# Shaping a minibinder against 7,8-dihydroneopterin aldolase

A tryptophan on a strand, with its broad indole ring, was the most distinctive residue at this site on 7,8-dihydroneopterin aldolase from candidate-phylum bacteria. Its partner was a helical minibinder of 71 residues. All structures and binding changes described here came from computer prediction, and none was measured.

Target sequence: MADKLLLEDVRFYGQHGLTKAEQTVGAWFSVDAELALDLGPAALSDDLGAAVDYGAVARRIVEIGTGQRVNLIERLAGLMADALLREFPAQEVRVRVRKLTPPLHGLVGTPAVELVRRRR

Starting binder: RSAEAQVRAMIEFYREKARENRDDPEVARHARRRERGIEEYWRENPDPESLDDLYLLVDQEDFEAFLRRNQ

Folding the sequences together gives this model.
């Protein structure tokens, strides 16, 4: 199935990381999520009941990102992907977590991880 | 020394950001939260292990503006 529900740039503020600076001051995080779903019924019927509520998906991402403190963005991505796969009727979930911190001297860009979880 | 000067500049940056954005409560609240966080960090870590980690005290979105102002 190629159909997907996409959320881009779901933001939350959290104190995740191994350094004292990260744990004390925190940072913004940005999450993209892709839920592999059959979108045919909603696309045909224009019925809200046939669609997955992307607001609920976003709220769940934010709840996980703000409800605990972890060391690794891999851990955040895993928690989010597992929860979304369990709680929504997706066959596959892809989650990308970005930590929106300045680059360290000599480093490039925004650190990010992307995880995929699939139903059996 | 250099770490202290940078931290003071970061605190002042967020203090000014809150003032400049007092008509936008979300921006001002975030700026004040960050100012307080940096003050707490410095109080508890006055001799940090690495000066490279100090950049973590500034948000990514603010980093270019902070550098321009503190060149």
């Amino acid at each position: 199935m190629a159909d997907k529900l996409l959320l881009e740039d779901v933001r939350f503020y959290g104190q995740h990381g191994l350094t004292k600076a990260e744990q004390t001051v925190g940072a913004w995080f940005s999450v993209d999520a892709e839920l592999a779903l059959d979108l045919g019924p909603a696309a045909l019927s224009d019925d809200l009941g046939a669609a997955v509520d992307y607001g609920a998906v976003a709220r769940r991402i934010v709840e996980i990102g703000t409800g605990q403190r972890v060391n690794l963005i891999e851990r955040l991505a895993g928690l989010m992907a597992d929860a979304l796969l369990r709680e929504f009727p997706a066959q596959e979930v892809r989650v990308r977590v970005r930590k929106l911190t300045p680059p360290l001297h000599g480093l490039v860009g925004t650190p990010a991880v992307e995880l995929v979880r699939r139903r059996r | 020394r250099s770490a202290e000067a940078q931290v003071r500049a970061m605190i002042e940056f967020y203090r000014e950001k809150a003032r400049e954005n007092r008509d936008d409560p979300e921006v001002a609240r975030h700026a004040r939260r960050r100012e307080r966080g940096i003050e707490e960090y410095w109080r508890e870590n006055p001799d940090p292990e690495s000066l490279d980690d100090l950049y973590l005290l500034v948000d990514q979105e603010d980093f270019e503006a902070f550098l321009r102002r503190n060149q």

The binder's second helix initially lay across target Trp28, Tyr13 and a short helix that included Lys20, Ala21, Thr24 and Val25. Its third helix met the same target helix and, with the fourth, reached the target stretch from Leu100 to Pro103. Each trial modified the template, meaning the best design so far. Edited residues always belonged to the binder.

## The proline loop and the aromatic strands

Trial 1 combined D53Q, Q60F and F63V. Asp53 grazed target Thr19 and Ala21, Gln60 hydrogen-bonded to target Leu100, Thr101 and Thr110, and Phe63 rested on target Pro102 and Pro103. The variant underperformed in silico and could not be placed reliably. Losing the glutamine's polar group or the ring against the prolines may have loosened the fourth helix's hold.

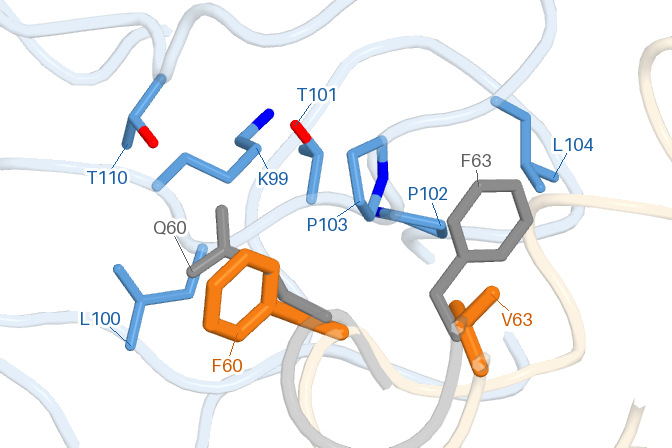
Q60F and F63V near target Leu100 to Pro103, with old side chains gray, new ones orange and target residues blue. These views use one predicted model apiece and draw its polar contacts as dashes; a bond that most other predictions lack is treated as absent in the text.

Trial 2 made E26F and R34K in the second helix. Glu26 had no steady partner, while Arg34 touched target Val25 and hydrogen-bonded to Tyr13 and the Gly26 backbone. The pair was predicted to improve binding and entered the template. Phe26 and binder Asp59 now met target Trp28, and Lys34 kept the Tyr13 and Val25 contacts. Aromatic packing on the indole was a plausible cause, although neither edit was tested alone.

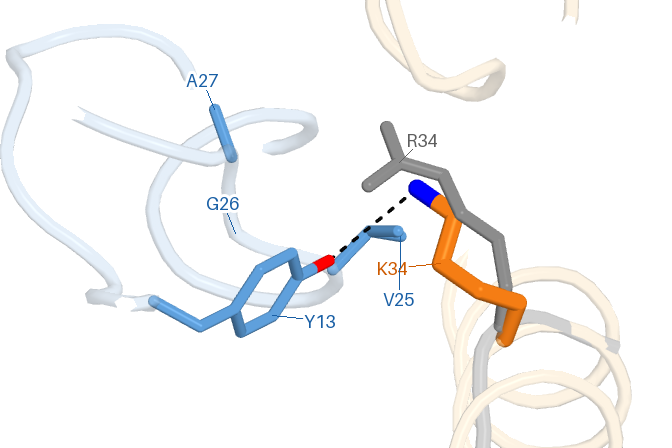
R34K beside target Tyr13, Val25 and Gly26.

Trial 3 introduced E44Q, D59E and F63A. Glu44 lacked a lasting contact, the loop residue Asp59 lay against target Trp28, and Phe63 still covered the target prolines. These edits were predicted to impair binding severely, leaving no dependable arrangement. As in trial 1, removing the Phe63 ring was a possible cause.

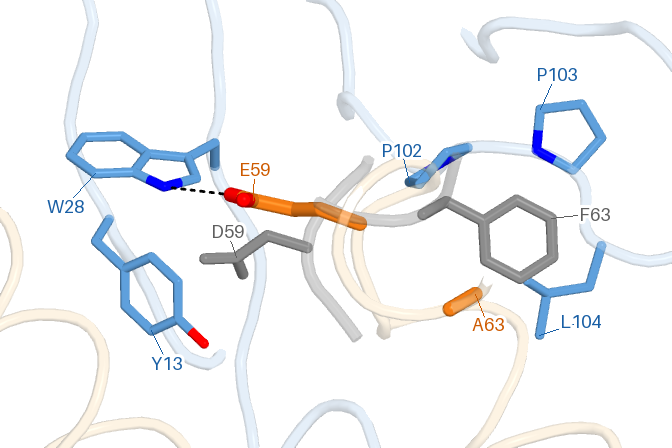
D59E and F63A with target Trp28, Pro102 and Pro103.

In trial 4 the edits were R29E, H30E and L51A. Of the old residues, only His30 consistently touched the target, at Tyr13 and Trp28. The variant outperformed the template in silico and replaced it. The binder shifted, setting both glutamates against target Trp28, Phe26 against Arg11 and Leu57 against Glu22. Binder Lys34 lost its hydrogen bond to Tyr13, and binder Ile38 and Asn45 drew back from Val25 and Lys20. A glutamate's methylene groups can lie on a ring while its charge stays solvated, which may have suited the indole.

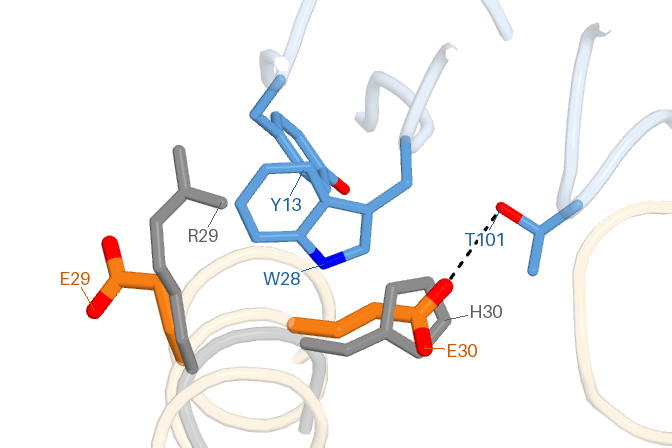
H30E and R29E near target Tyr13 and Trp28, with the old binder laid onto the new pose.

## The short helix and its neighbours

Trial 5 paired R33K with L57I. Arg33 lay on target Tyr13, and Leu57, in the third helix, sat among target Ala21, Glu22 and Val25. The pair was predicted to be very harmful. Both new residues kept the same partners, and binder Gln60 gained target His105, so the contacts did not explain the loss.

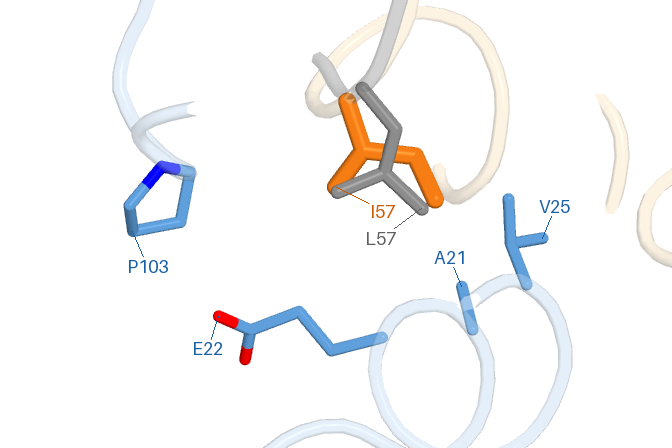
L57I among target Ala21, Glu22 and Val25.

Trial 6 tested F26Y and D59Q. Phe26 pressed against target Arg11 and Trp28, and its backbone hydrogen-bonded to Trp28, while Asp59 no longer had a regular partner. The variant underperformed badly in silico, and its position became uncertain. The added hydroxyl may have crowded the site or lacked a bonding partner, though D59Q could also have contributed.

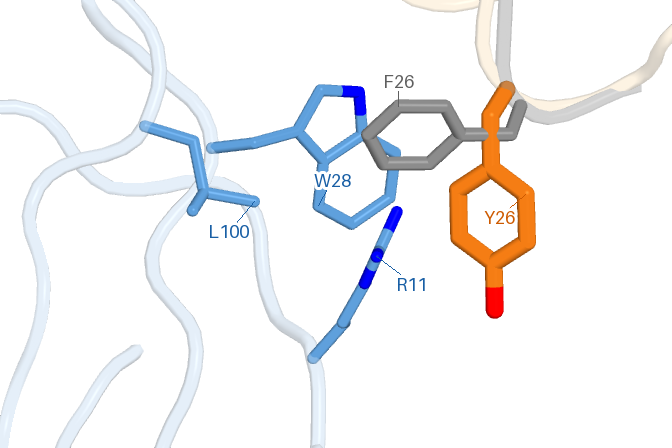
F26Y beside target Arg11 and Trp28.

Trial 7 placed D53E and L57F in the third helix. Asp53 only brushed target Ala21, whereas Leu57 nestled against the short helix. A large impairment of binding was predicted. Glu53 found no stable contact, Phe57 kept the leucine's partners and added target Pro103, and binder Lys34 came off Val25. The larger ring may have gained its reach by displacing a neighbour.

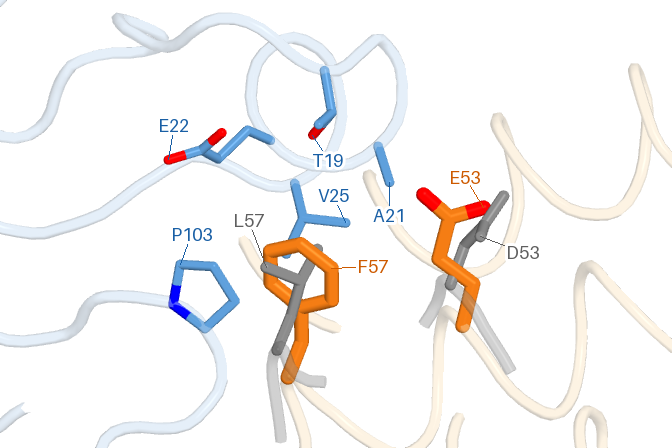
L57F and D53E near target Ala21, Val25 and Pro103.

Trial 8 brought together I38F, Y41F and Q60R. Tyr41 spanned target Lys20, Ala21 and Thr24, while Ile38 skimmed target Val25 and Gln60 by now only grazed Leu104. The set was predicted to be strongly harmful, and no convincing complex emerged. The missing hydroxyl, the extra bulk and the new charge were all possible causes.

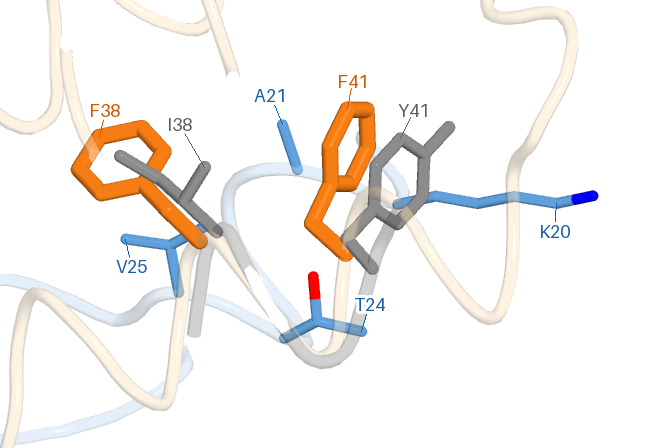
Y41F and I38F along target Lys20, Ala21, Thr24 and Val25.

Trial 9 comprised E30H, I38W and L57V. Glu30 lay on target Trp28, Ile38 was at the edge of Val25, and Leu57 met Ala21, Glu22 and Val25. In silico, the variant greatly underperformed, with no trustworthy placement. Valine, like isoleucine and phenylalanine, may have fitted less well than leucine, although the restored histidine and bulky tryptophan clouded that reading.

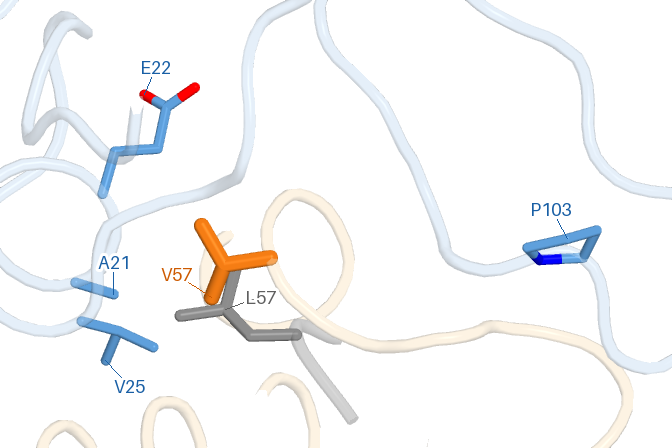
L57V facing target Ala21, Glu22 and Val25.

## Between Val25 and Leu104

Trial 10 applied F26L, I38F and L56F. Phe26 engaged target Arg11 and Trp28, while Ile38 and Leu56 made glancing contact with target Val25 and Leu104, respectively. The combination was predicted to impair binding. In a shifted pose, Phe38 met target Val25 and Phe56 met Thr101, Leu104 and Leu107. Binder Lys34 traded Val25 for Tyr13 and Gly26, and binder Gln60 reached Leu100. However, neither Leu26 nor binder Glu29 held on to Trp28, suggesting that packing elsewhere could not replace packing on the indole.

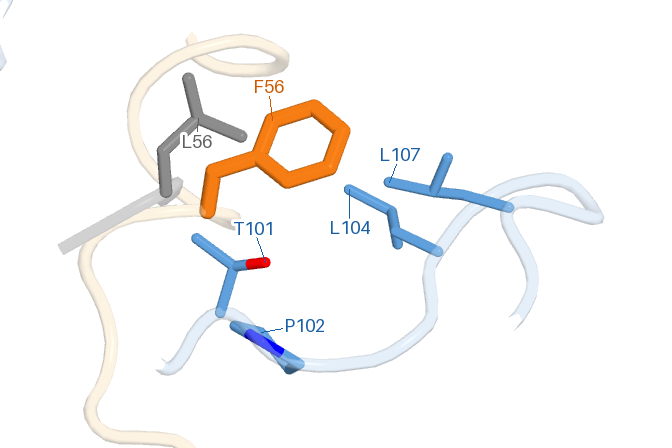
L56F near target Thr101, Leu104 and Leu107, with the old binder overlaid on the new pose.

Trial 11 consisted of A3V, K34R and L56Y. Ala3 had no steady contact, Lys34 leaned on target Val25, and Leu56 brushed Leu104. This design underperformed in silico. Val3 remained unengaged, Arg34 kept Val25, and Tyr56 settled against Leu104 with a hydrogen bond between their backbones. These contacts offered no clear reason for the decline.

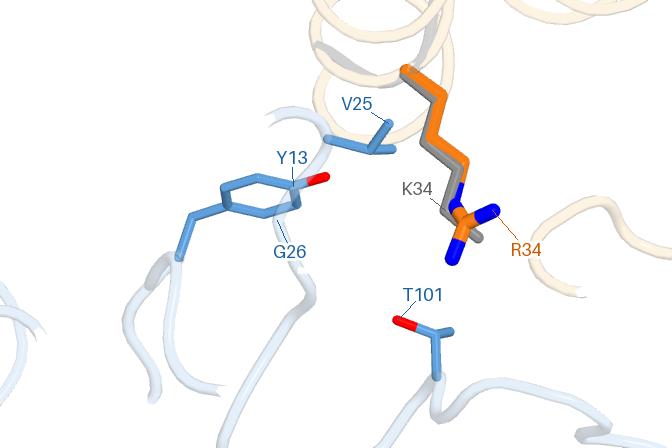
K34R near target Tyr13, Val25 and Gly26.

Trial 12 made E29D, Y41Q and L57M. Glu29 touched target Trp28, and Tyr41 and Leu57 both lined the target's short helix. The edits were predicted to impair binding heavily, and the binder found no reliable position. A shorter acid, a lost ring and a more flexible chain could each have weakened the packing.

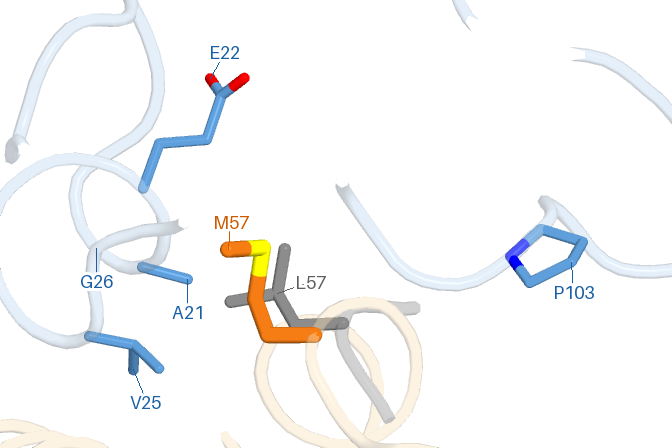
L57M against target Ala21, Glu22 and Val25.

Trial 13 combined A31G, E40Q and L56P. Ala31 had no lasting partner, Glu40 rested on target Thr24, and Leu56 skimmed Leu104. Predicted to be helpful, the set was carried into the template. Gly31 made no steady contact, Gln40 kept Thr24, Pro56 sat against Leu104, and binder Ile38 regained Val25. Glycine and proline often destabilize helices, but here they may have allowed a small adjustment that brought nonpolar surfaces together. No edit's individual share could be separated.

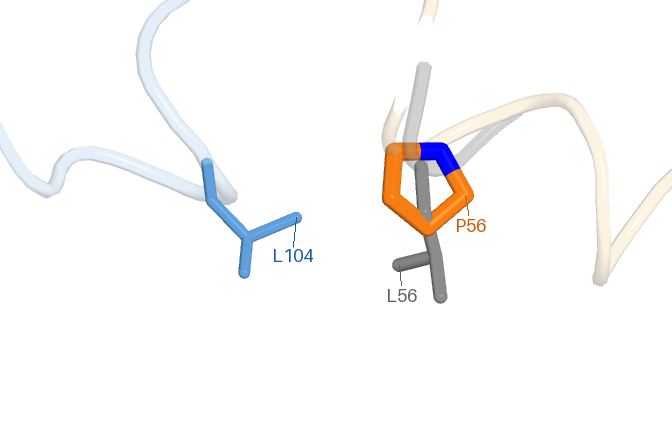
L56P beside target Leu104.

Trial 14 tested R33W and K34Q, where Arg33 lay on target Tyr13 and Lys34 on Val25. The variant underperformed the new template in silico by a wide margin. Trp33 retained Tyr13, but Gln34 only grazed Tyr13, Val25 and Gly26. Looser packing or the loss of positive charge could have been responsible, although trial 5 hinted that charge alone was not enough at position 33.

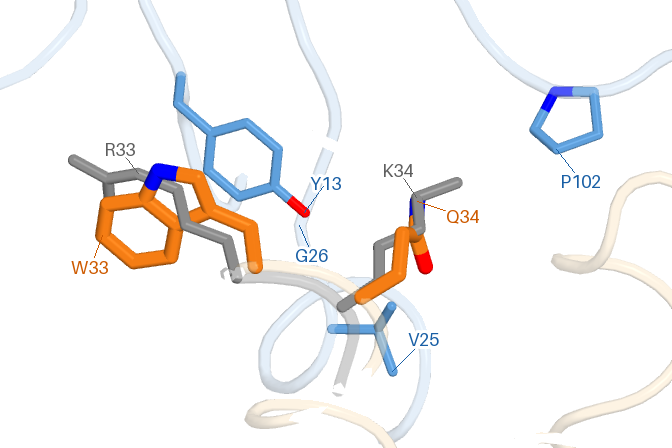
K34Q and R33W with target Tyr13, Val25 and Gly26.

## Beyond the rim of the interface

Trial 15 introduced R1M, K17M and E20V at the binder's amino terminus and in its first helix, all without steady target contacts. The edits were predicted to be harmful. The new residues were equally unengaged, so the interface gave no explanation. Replacing charged residues with nonpolar ones may have affected the binder's own fold.

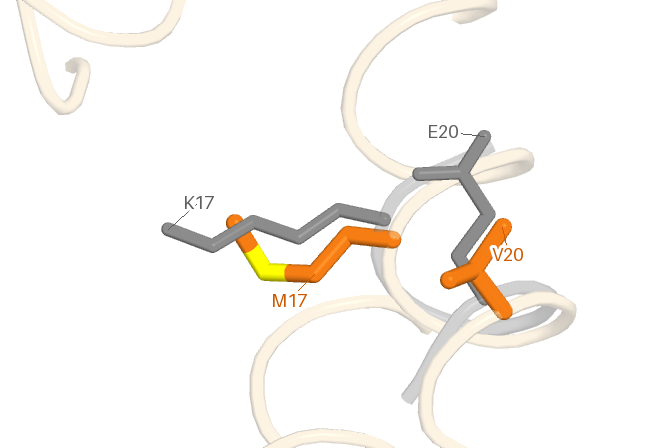
K17M and E20V, with no target residue close enough to be drawn.

Trial 16 joined E20V to R36A and F66Y, again at positions without regular target partners. This set was predicted to be harmless but brought no clear gain, and the template stayed. None of the replacements engaged the target. The result suggested that E20V alone had not caused the previous decline.

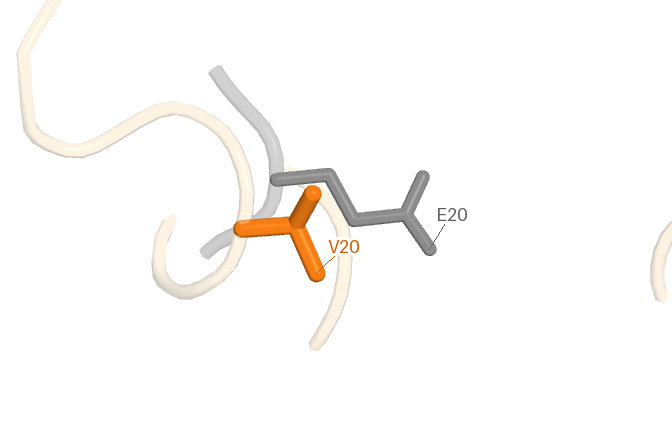
E20V, with no target residue within drawing range.

## The short helix and the Leu104 loop

Trial 17 applied E29S, Y41F and L54K. Glu29 lay against target Trp28, Tyr41 covered Lys20, Ala21 and Thr24, and Leu54 brushed Ala21 and Val25. Binding was predicted to be sharply impaired, with no well-defined complex. Every variant replacing Tyr41 had fared this way, hinting that its hydroxyl mattered, but serine's short reach or a charge near Val25 could also have contributed.

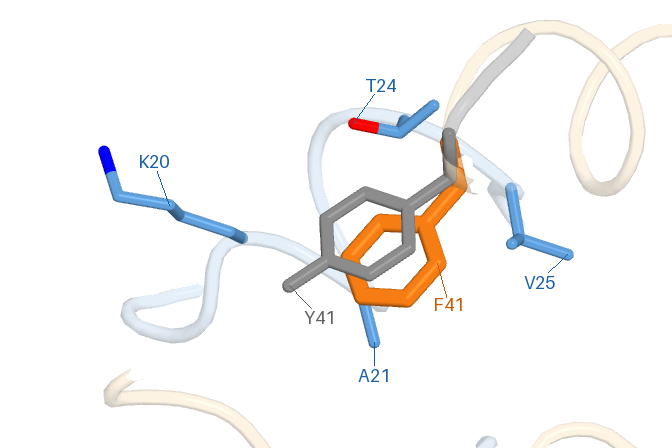
Y41F beside target Lys20, Ala21 and Thr24.

Trial 18 made R33M, P56W and Q60I. Arg33 touched target Tyr13, Pro56 met Leu104, and Gln60 grazed Pro103 and Leu104. In silico, the variant underperformed the template. Met33 kept Tyr13, Trp56 covered Leu104 and His105, and Ile60 also reached His105. The added contacts may have failed to offset the loss of arginine's flat charged group or proline's backbone constraint.

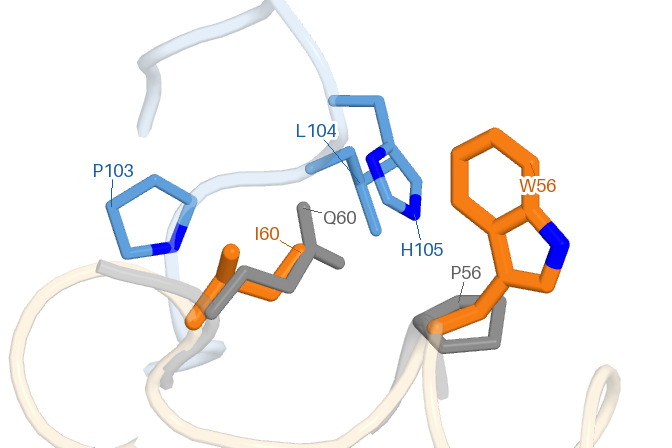
P56W and Q60I near target Pro103, Leu104 and His105.

## The whole interface

The best design came from trial 13 and carried E26F, R29E, H30E, A31G, R34K, E40Q, L51A and L56P. It far outperformed the starting binder in silico, and its interface was predicted with confidence.

Final binder: RSAEAQVRAMIEFYREKARENRDDPFVAEEGRRKERGIEQYWRENPDPESADDLYPLVDQEDFEAFLRRNQ

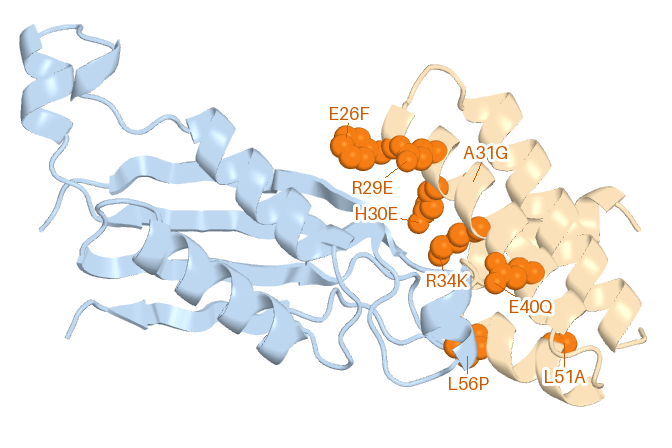
The final complex, with the target pale blue, the binder pale orange and side chains that differ from the start as orange spheres.

The predictions favored a binder that surrounded target Trp28, using a phenylalanine at 26 that also met Arg11 and long glutamate side chains at 29 and 30. They favored arginine at 33 against target Tyr13, and lysine at 34 and aliphatic isoleucine at 38 against Val25. Along the target's short helix, the preferred design had polar glutamine at 40, tyrosine at 41 and leucine at 57, while a compact proline at 56 met target Leu104.

Because edits came in groups, each preference remained an inference. The predictions disfavored combinations that replaced binder Phe26, Arg33, Tyr41 or Leu57, even with close chemical relatives, as well as those that shortened Glu29 or put large aromatic rings at 38 or 56. They appeared to reward a close fit around target Trp28 and the short helix more than extra bulk against the Leu104 loop.